# Fitting a minibinder to a mixed surface on Francisella trehalase

A binding site that mixes oily and charged side chains poses two problems at once. A binder has to shield the oily surface from water, and it has to offer the charged groups either a partner or room to stay wet. The site here, on alpha,alpha-trehalase from Francisella, is such a mixture, and the binder is a 68-residue helical miniprotein. Every structure below, and every gain, loss or lack of change, is a computational estimate rather than a measurement.

The target, possibly one domain of the enzyme: MVHRIFTTKKSYQVSRISKKRKQLIQDKFWNNQKEFFYDLNHVKNELTDITSLAGIAPLFLNIATDQQALKVAKIIEKDFLTEYGLITTLTNTTQQWDSPNGWALLHFEAVIGLNNYGFDKLAKTIATRFINTVNAKFKQTGKIREKYDVIIPEQKAGGGEYIVQDGFGWTNGVVKSFIKMYNL

The starting binder: MPSERVRELAKEIIDEIDELYKNRKSGYSFFSMFEKVMQYAVFAGSGEIEEFKEIALDAILEMLEKLN

This is the structural model for those sequences.
Amino acid sequence: MVHRIFTTKKSYQVSRISKKRKQLIQDKFWNNQKEFFYDLNHVKNELTDITSLAGIAPLFLNIATDQQALKVAKIIEKDFLTEYGLITTLTNTTQQWDSPNGWALLHFEAVIGLNNYGFDKLAKTIATRFINTVNAKFKQTGKIREKYDVIIPEQKAGGGEYIVQDGFGWTNGVVKSFIKMYNL
Amino acid sequence: MPSERVRELAKEIIDEIDELYKNRKSGYSFFSMFEKVMQYAVFAGSGEIEEFKEIALDAILEMLEKLN
Repeated sequence: MVHRIFTTKKSYQVSRISKKRKQLIQDKFWNNQKEFFYDLNHVKNELTDITSLAGIAPLFLNIATDQQALKVAKIIEKDFLTEYGLITTLTNTTQQWDSPNGWALLHFEAVIGLNNYGFDKLAKTIATRFINTVNAKFKQTGKIREKYDVIIPEQKAGGGEYIVQDGFGWTNGVVKSFIKMYNL
Repeated sequence: MPSERVRELAKEIIDEIDELYKNRKSGYSFFSMFEKVMQYAVFAGSGEIEEFKEIALDAILEMLEKLN
């Protein structure tokens, strides 16, 4: 199920007013000088100036133009990719996510987003390095599953076994998806 | 059906997050909201990632259209 979804090219389509609505994201979130997508502050109606992995969302959603996707992919490979996977920001500022599941989510979105636009080799490199990093952390701590299963306490209060029994934390789900996607 | 229930839950979460962000002076609104919805979708055990993408994208577009 997860593997099928992750390997389906162009599996999502924006229906009504899709052309005009796509252009809203293509225009409103794009910094032409920096050649990257930036978040929009809802209250201030201003683009942020923090370059972070959140800017791959338009690729994951399959709504970036091909030229935008190319420019984003180049920056991801040059500036975000390490031997351990992707860093989340290009500054020493606060992490965008407060949990390993947030970091795993960004890797999943980056891999899918890059595949959406044909950057398959880069996507495979990212996925492989992410898996290696998660496996090394699991061997070192032995606690990766328990720590990551407490992200949504309100859901847990309604069913304590819900989180542990599902095993669908972003970290575990992303690793499983990448293994199936690349036969690792 | 998980897909129908997941859609309703995701919309409730989006509405709650949108209300919180309306009252904040700072922060990353749109992509941050999208990421939180996606985290919830996977945690709820849904195998319907594409439906969550659609719901999150529609919410982002609705918020952008209200700004204009």

The binder's second helix presents F30, F31 and F34 to a largely hydrophobic patch and runs on toward target W170. Its third helix lays leucines along target L24, I25 and L61, with acids near target R21. A script chooses the mutations, and each candidate is compared with the parent sequence, the best design so far. Mutations come in groups, so assigning an outcome to any one of them is an inference.

## The third helix and target R21

The first candidate carries Y28->F, L61->A and E62->D, and is expected to be a stronger binder. Binder F28 rests against target H42, where the tyrosine lay on T48 and I50. The alanine still touches target R21 and I25, while binder D62 forms a salt bridge with R21, which the glutamate only grazed. A smaller neighbor may let the acid approach as the binder repositions. This becomes the parent sequence.

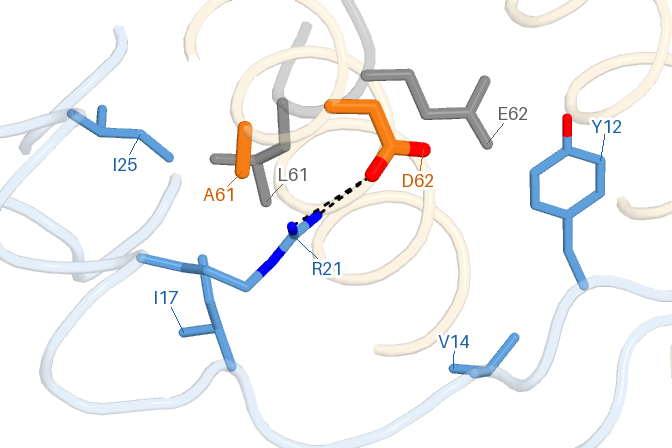
L61->A and E62->D near target R21 and I25, with old side chains gray, new ones orange and target residues blue. In every panel, a dashed line is a polar contact in that particular model; the text goes by what most predictions agree on, which may be fewer bonds.

Combining G27->I, F30->I, A61->Q and L67->T is predicted to be very harmful. No reliable complex emerges, so there are no new contacts to read. In the parent sequence, binder F30 lies against target F29 and L40, and binder L67 against target H42. Shrinking both may remove too much support, and the parent sequence stays.

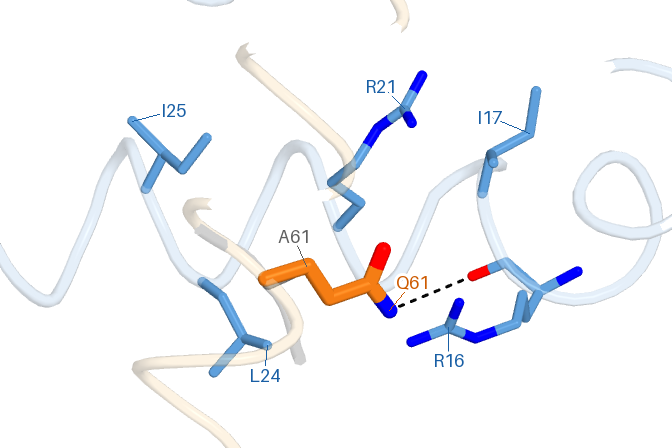
A61->Q beside target R21, L24 and I25.

## The second helix and target W170

With D18->L, M38->H, F43->H and A61->L, the design is expected to be a weaker binder. Binder H38 hydrogen-bonds to target E109 but gives up methionine's contacts with F60 and F108. Binder H43 leaves target G169 and W170 for Y162, I163 and Q165, and binder F31 loses its packing against target Y38 and D39. The new polar contacts apparently do not repay the lost packing, and none of this is kept.

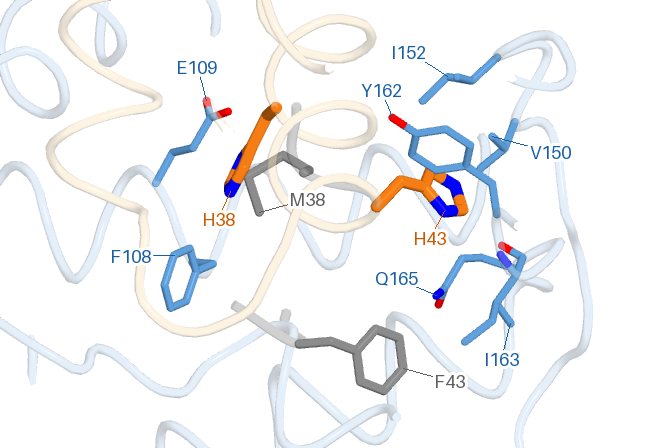
F43->H and M38->H with target F108, E109, Y162, I163 and Q165, the old binder overlaid on the new pose.

The set D15->E, E35->Q, Q39->E and E51->Q is predicted to be helpful. The contacts hardly explain why: binder position 39 stays against target W170, position 35 brushes L105 instead of G102, and the other two remain off the interface. Removing a negative charge near target E109, which binder E35 approached in the starting model, may contribute. All four join the parent sequence.

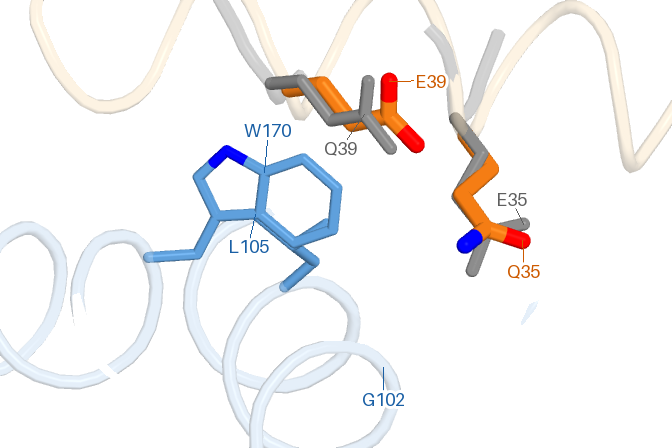
Q39->E and E35->Q near target G102, L105 and W170.

Next come F34->Y, E39->Y and E65->I, which are expected to give a much weaker binder. Binder Y39 still meets target W170, but Y34 trades target A57 for F60, and isoleucine cannot keep binder E65's salt bridge to target R21. A hydroxyl in an oily patch and a lost charge pair are both plausible costs. The candidate is dropped.

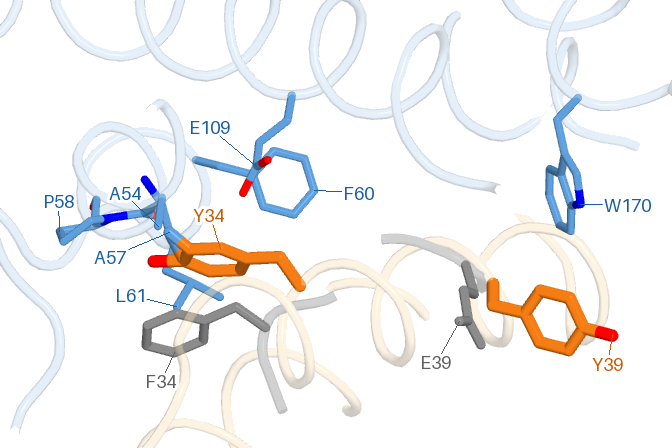
F34->Y and E39->Y with target A57, F60, L61 and W170.

V6->I, F43->A, E54->A and A56->M together are predicted to be harmful, leaving the parent sequence in place. The clearest local loss is at binder position 43, where alanine cannot reach target G169, W170 and G173 as the ring did. Glycines leave backbone exposed, which can suit a flat aromatic partner. The other three positions make little contact before or after.

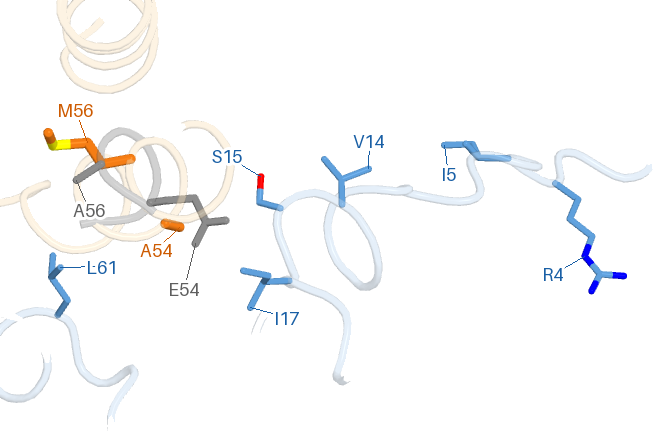
E54->A and A56->M near target V14, S15, I17 and L61.

## The binder's tail and aromatic cluster

A candidate with Q51->A, L64->H and L67->S is expected to bind far more weakly and is set aside. Its placement on the target is too uncertain to interpret. Binder L64 had nestled among target L24, I25, K28 and F29, and binder L67 against target H42, so polar replacements plausibly undo a hydrophobic anchor.

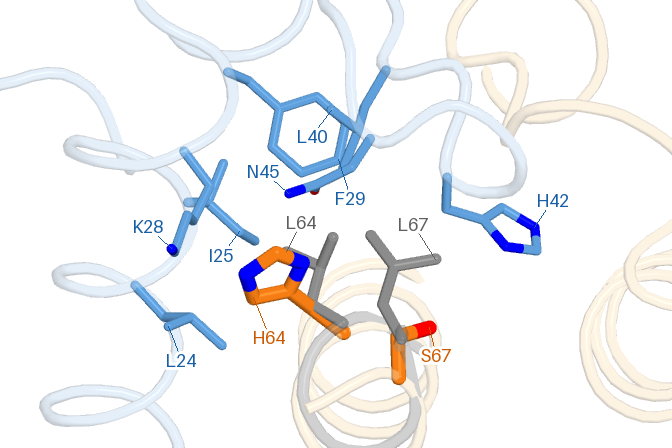
L64->H and L67->S beside target L24, I25, K28, F29 and H42.

For F31->Y, Q35->V, F43->L and E54->Y, the prediction is a weaker binder. Binder F31 had fitted against target Y38, D39, A54 and G55, with a backbone hydrogen bond to D39. Tyrosine sits by target W97 and L106 instead, perhaps because its hydroxyl does not fit the original niche. Binder L43 loses target W170, and although Y54 gains target Y12, Q13 and I17, the set is not retained.

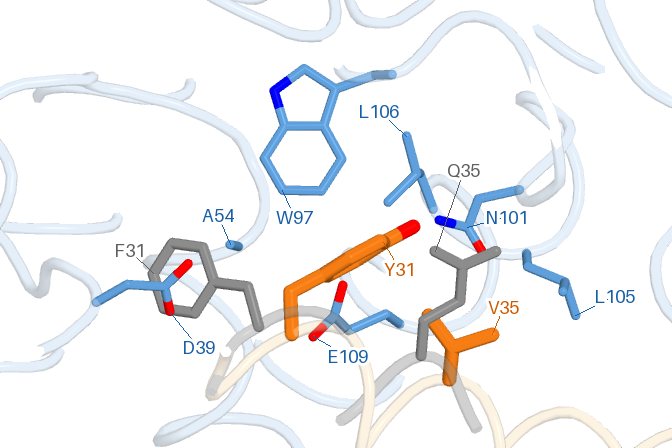
F31->Y and Q35->V with target D39, A54, W97, L105 and L106.

The trio E39->N, E50->M and L67->A is predicted to be very harmful and is discarded. Binder N39 keeps target W170 and adds a backbone hydrogen bond, while position 50 stays clear of the target. Binder A67 no longer reaches target H42. That is the visible loss, though it seems small for so large an effect.

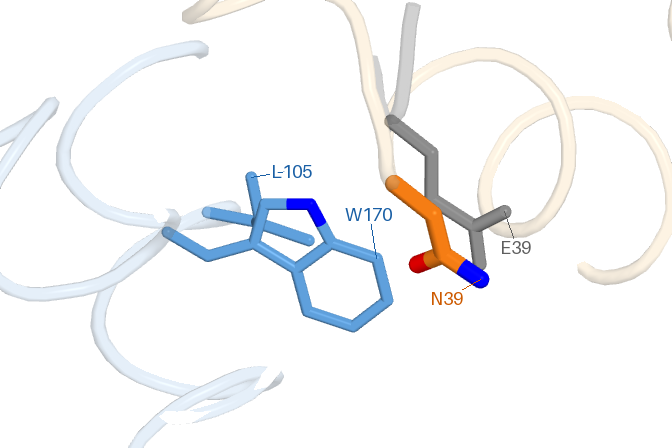
E39->N near target L105 and W170.

R7->A, F34->Y, I49->K and D62->E are expected to make a much weaker binder, so the parent sequence stands. Binder Y34 keeps target A57 but loses L61, and E62 gives up the salt bridge to target R21. Binder F31 also slips off target Y38, D39 and G55. As in the other Y34 candidate, the hydroxyl may be unsettling the neighboring ring.

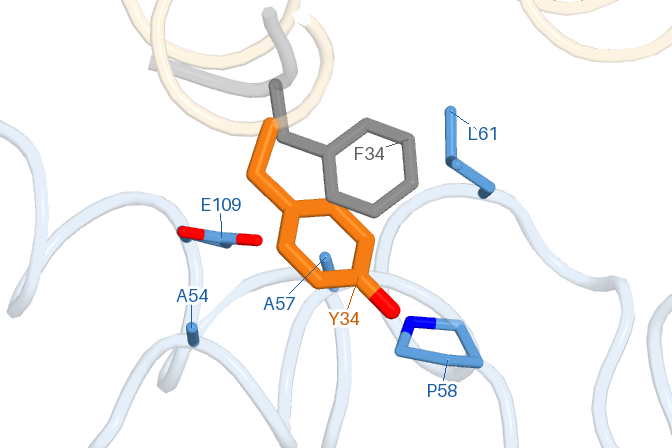
F34->Y among target A54, A57, P58, L61 and E109.

## Around target F60 and F29

Introducing K36->T, M38->A and I49->M is predicted to be very helpful. Binder A38 keeps target F60 and E109 while releasing L105, and binder M49 settles against F60, which isoleucine only skimmed. Position 36 stays off the interface. Less bulk at 38 may allow the binder to reseat: its F31 gains target F37, its F34 exchanges target L61 for F29, and its R24 makes a backbone hydrogen bond with target H42. This is the new parent sequence, and its Q35 hydrogen-bonds to target E109.

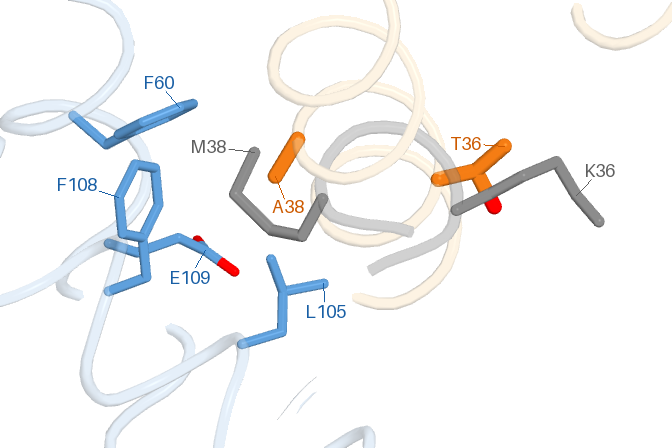
M38->A and K36->T with target F60, L105, F108 and E109.

The candidate bearing D18->E, F34->M, Q35->L and L57->V is expected to be a far weaker binder. Binder M34 loses target F29, L35 cannot hydrogen-bond to target E109, and the shorter V57 trades target I25 for I17. Binder F28 and F30 also leave target H42, suggesting that the disturbance spreads. The parent sequence is unchanged.

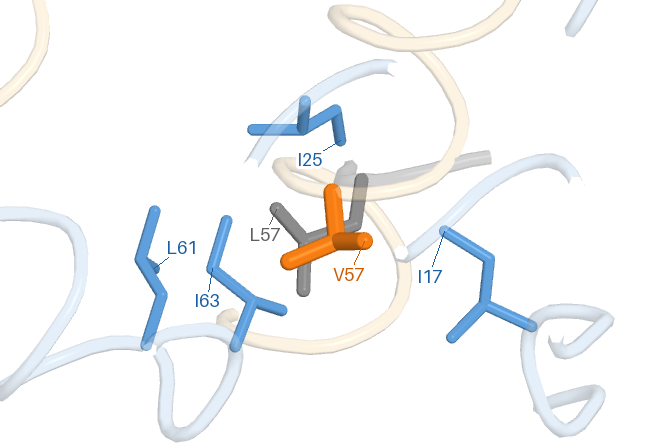
L57->V among target I17, I25, L61 and I63.

A very harmful effect is predicted for F34->L, I55->M and E65->K, which are not kept. Binder L34 touches target L61 rather than F29 and A57, so being hydrophobic may not be enough at this position. Lysine at binder position 65 replaces the salt bridge to target R21 with a charge of the same sign as the arginine. Position 55 stays out of contact.

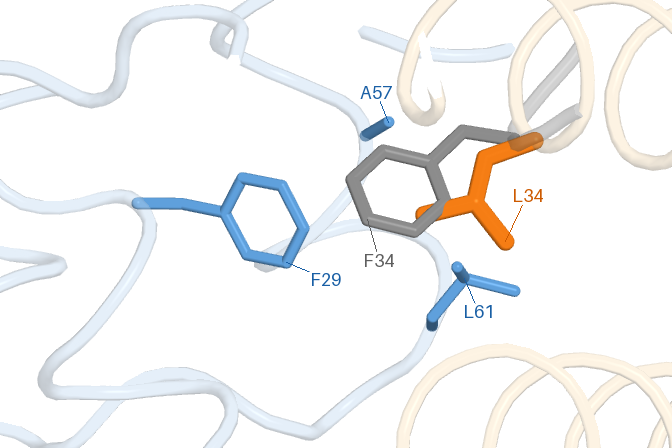
F34->L near target F29, A57 and L61.

## Around target D39, L24 and E109

K11->Q, R24->N, S29->D and E65->D are expected to yield a much weaker binder. Binder D65 preserves the salt bridge to target R21, but N24 loses the bond to target H42. Binder S29 had hydrogen-bonded to target D39, and aspartate there brings two negative charges together. That repulsion is a likely contributor, and the candidate is passed over.

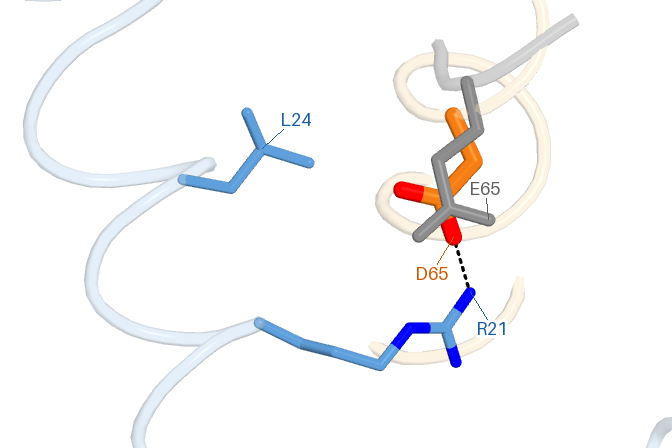
E65->D beside target R21 and L24.

With K11->I, Q35->W and L64->I, the change is predicted to be very harmful. Binder I64 retains leucine's partners and adds target K28, so its contacts show no obvious fault. Binder W35 leans on target L105 instead of bonding to E109, and binder F31 loses target F37 and its backbone bond to D39. The bulky ring may displace the helix. The parent sequence holds.

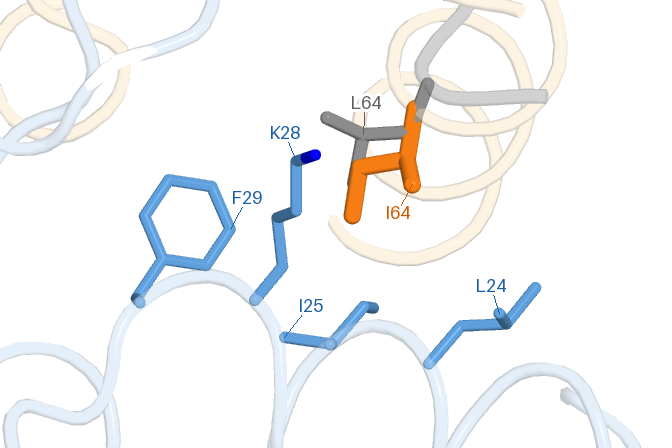
L64->I among target L24, I25, K28 and F29.

D18->R, Q35->W and D58->E are expected to produce a far weaker binder and are not adopted. Binder W35 touches target W103, L105 and L106, again without the E109 bond. Binder E58 keeps the salt bridge to target R21 but loses the backbone hydrogen bond, and binder M49 leaves target F60. Tryptophan's extra contacts seem to come at the expense of the overall fit.

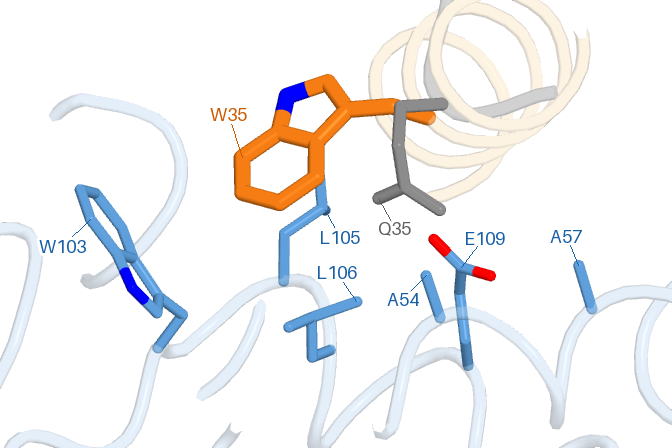
Q35->W with target W103, L105, L106 and E109.

## What this target wants

The best design is the K36->T, M38->A and I49->M candidate, which also inherits Y28->F, L61->A, E62->D, D15->E, E35->Q, Q39->E and E51->Q. It is expected to be a much stronger binder than the start, and its interface is modelled with confidence.

Its sequence: MPSERVRELAKEIIEEIDELYKNRKSGFSFFSMFQTVAEYAVFAGSGEMEQFKEIALDAIADMLEKLN

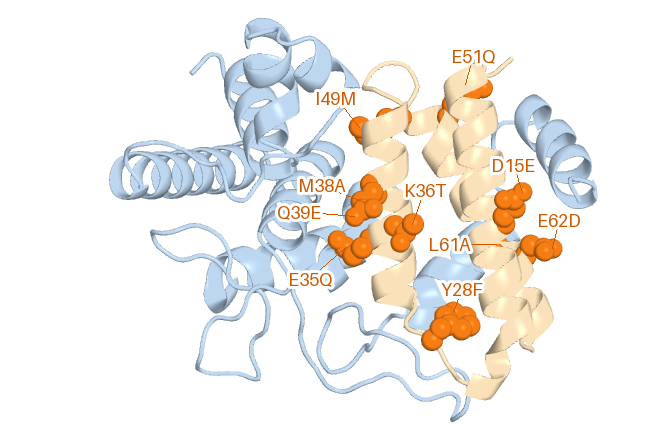
The final complex, with the target pale blue, the binder pale orange and side chains that differ from the start shown as orange spheres.

The predictions favor phenylalanines at binder positions 30, 31 and 34, covering the patch around target F29, Y38 and A57, with another at 43 against target W170. They favor leucines at binder 57 and 64 near target I25, and L67 and F28 against target H42. Alanine appears to suit binder 38 and 61, where the helices lie close to the target, with methionine at 49 reaching target F60.

Among polar groups, the predictions favor binder D58, D62 and E65 around target R21, and neutral hydrogen-bonding side chains, S29 and Q35, opposite target D39 and E109. Although no mutation is tested alone, they argue against tyrosine at binder 31 or 34, hydrophobic side chains at 35, small or polar ones at 67, and like charges facing target D39 or R21.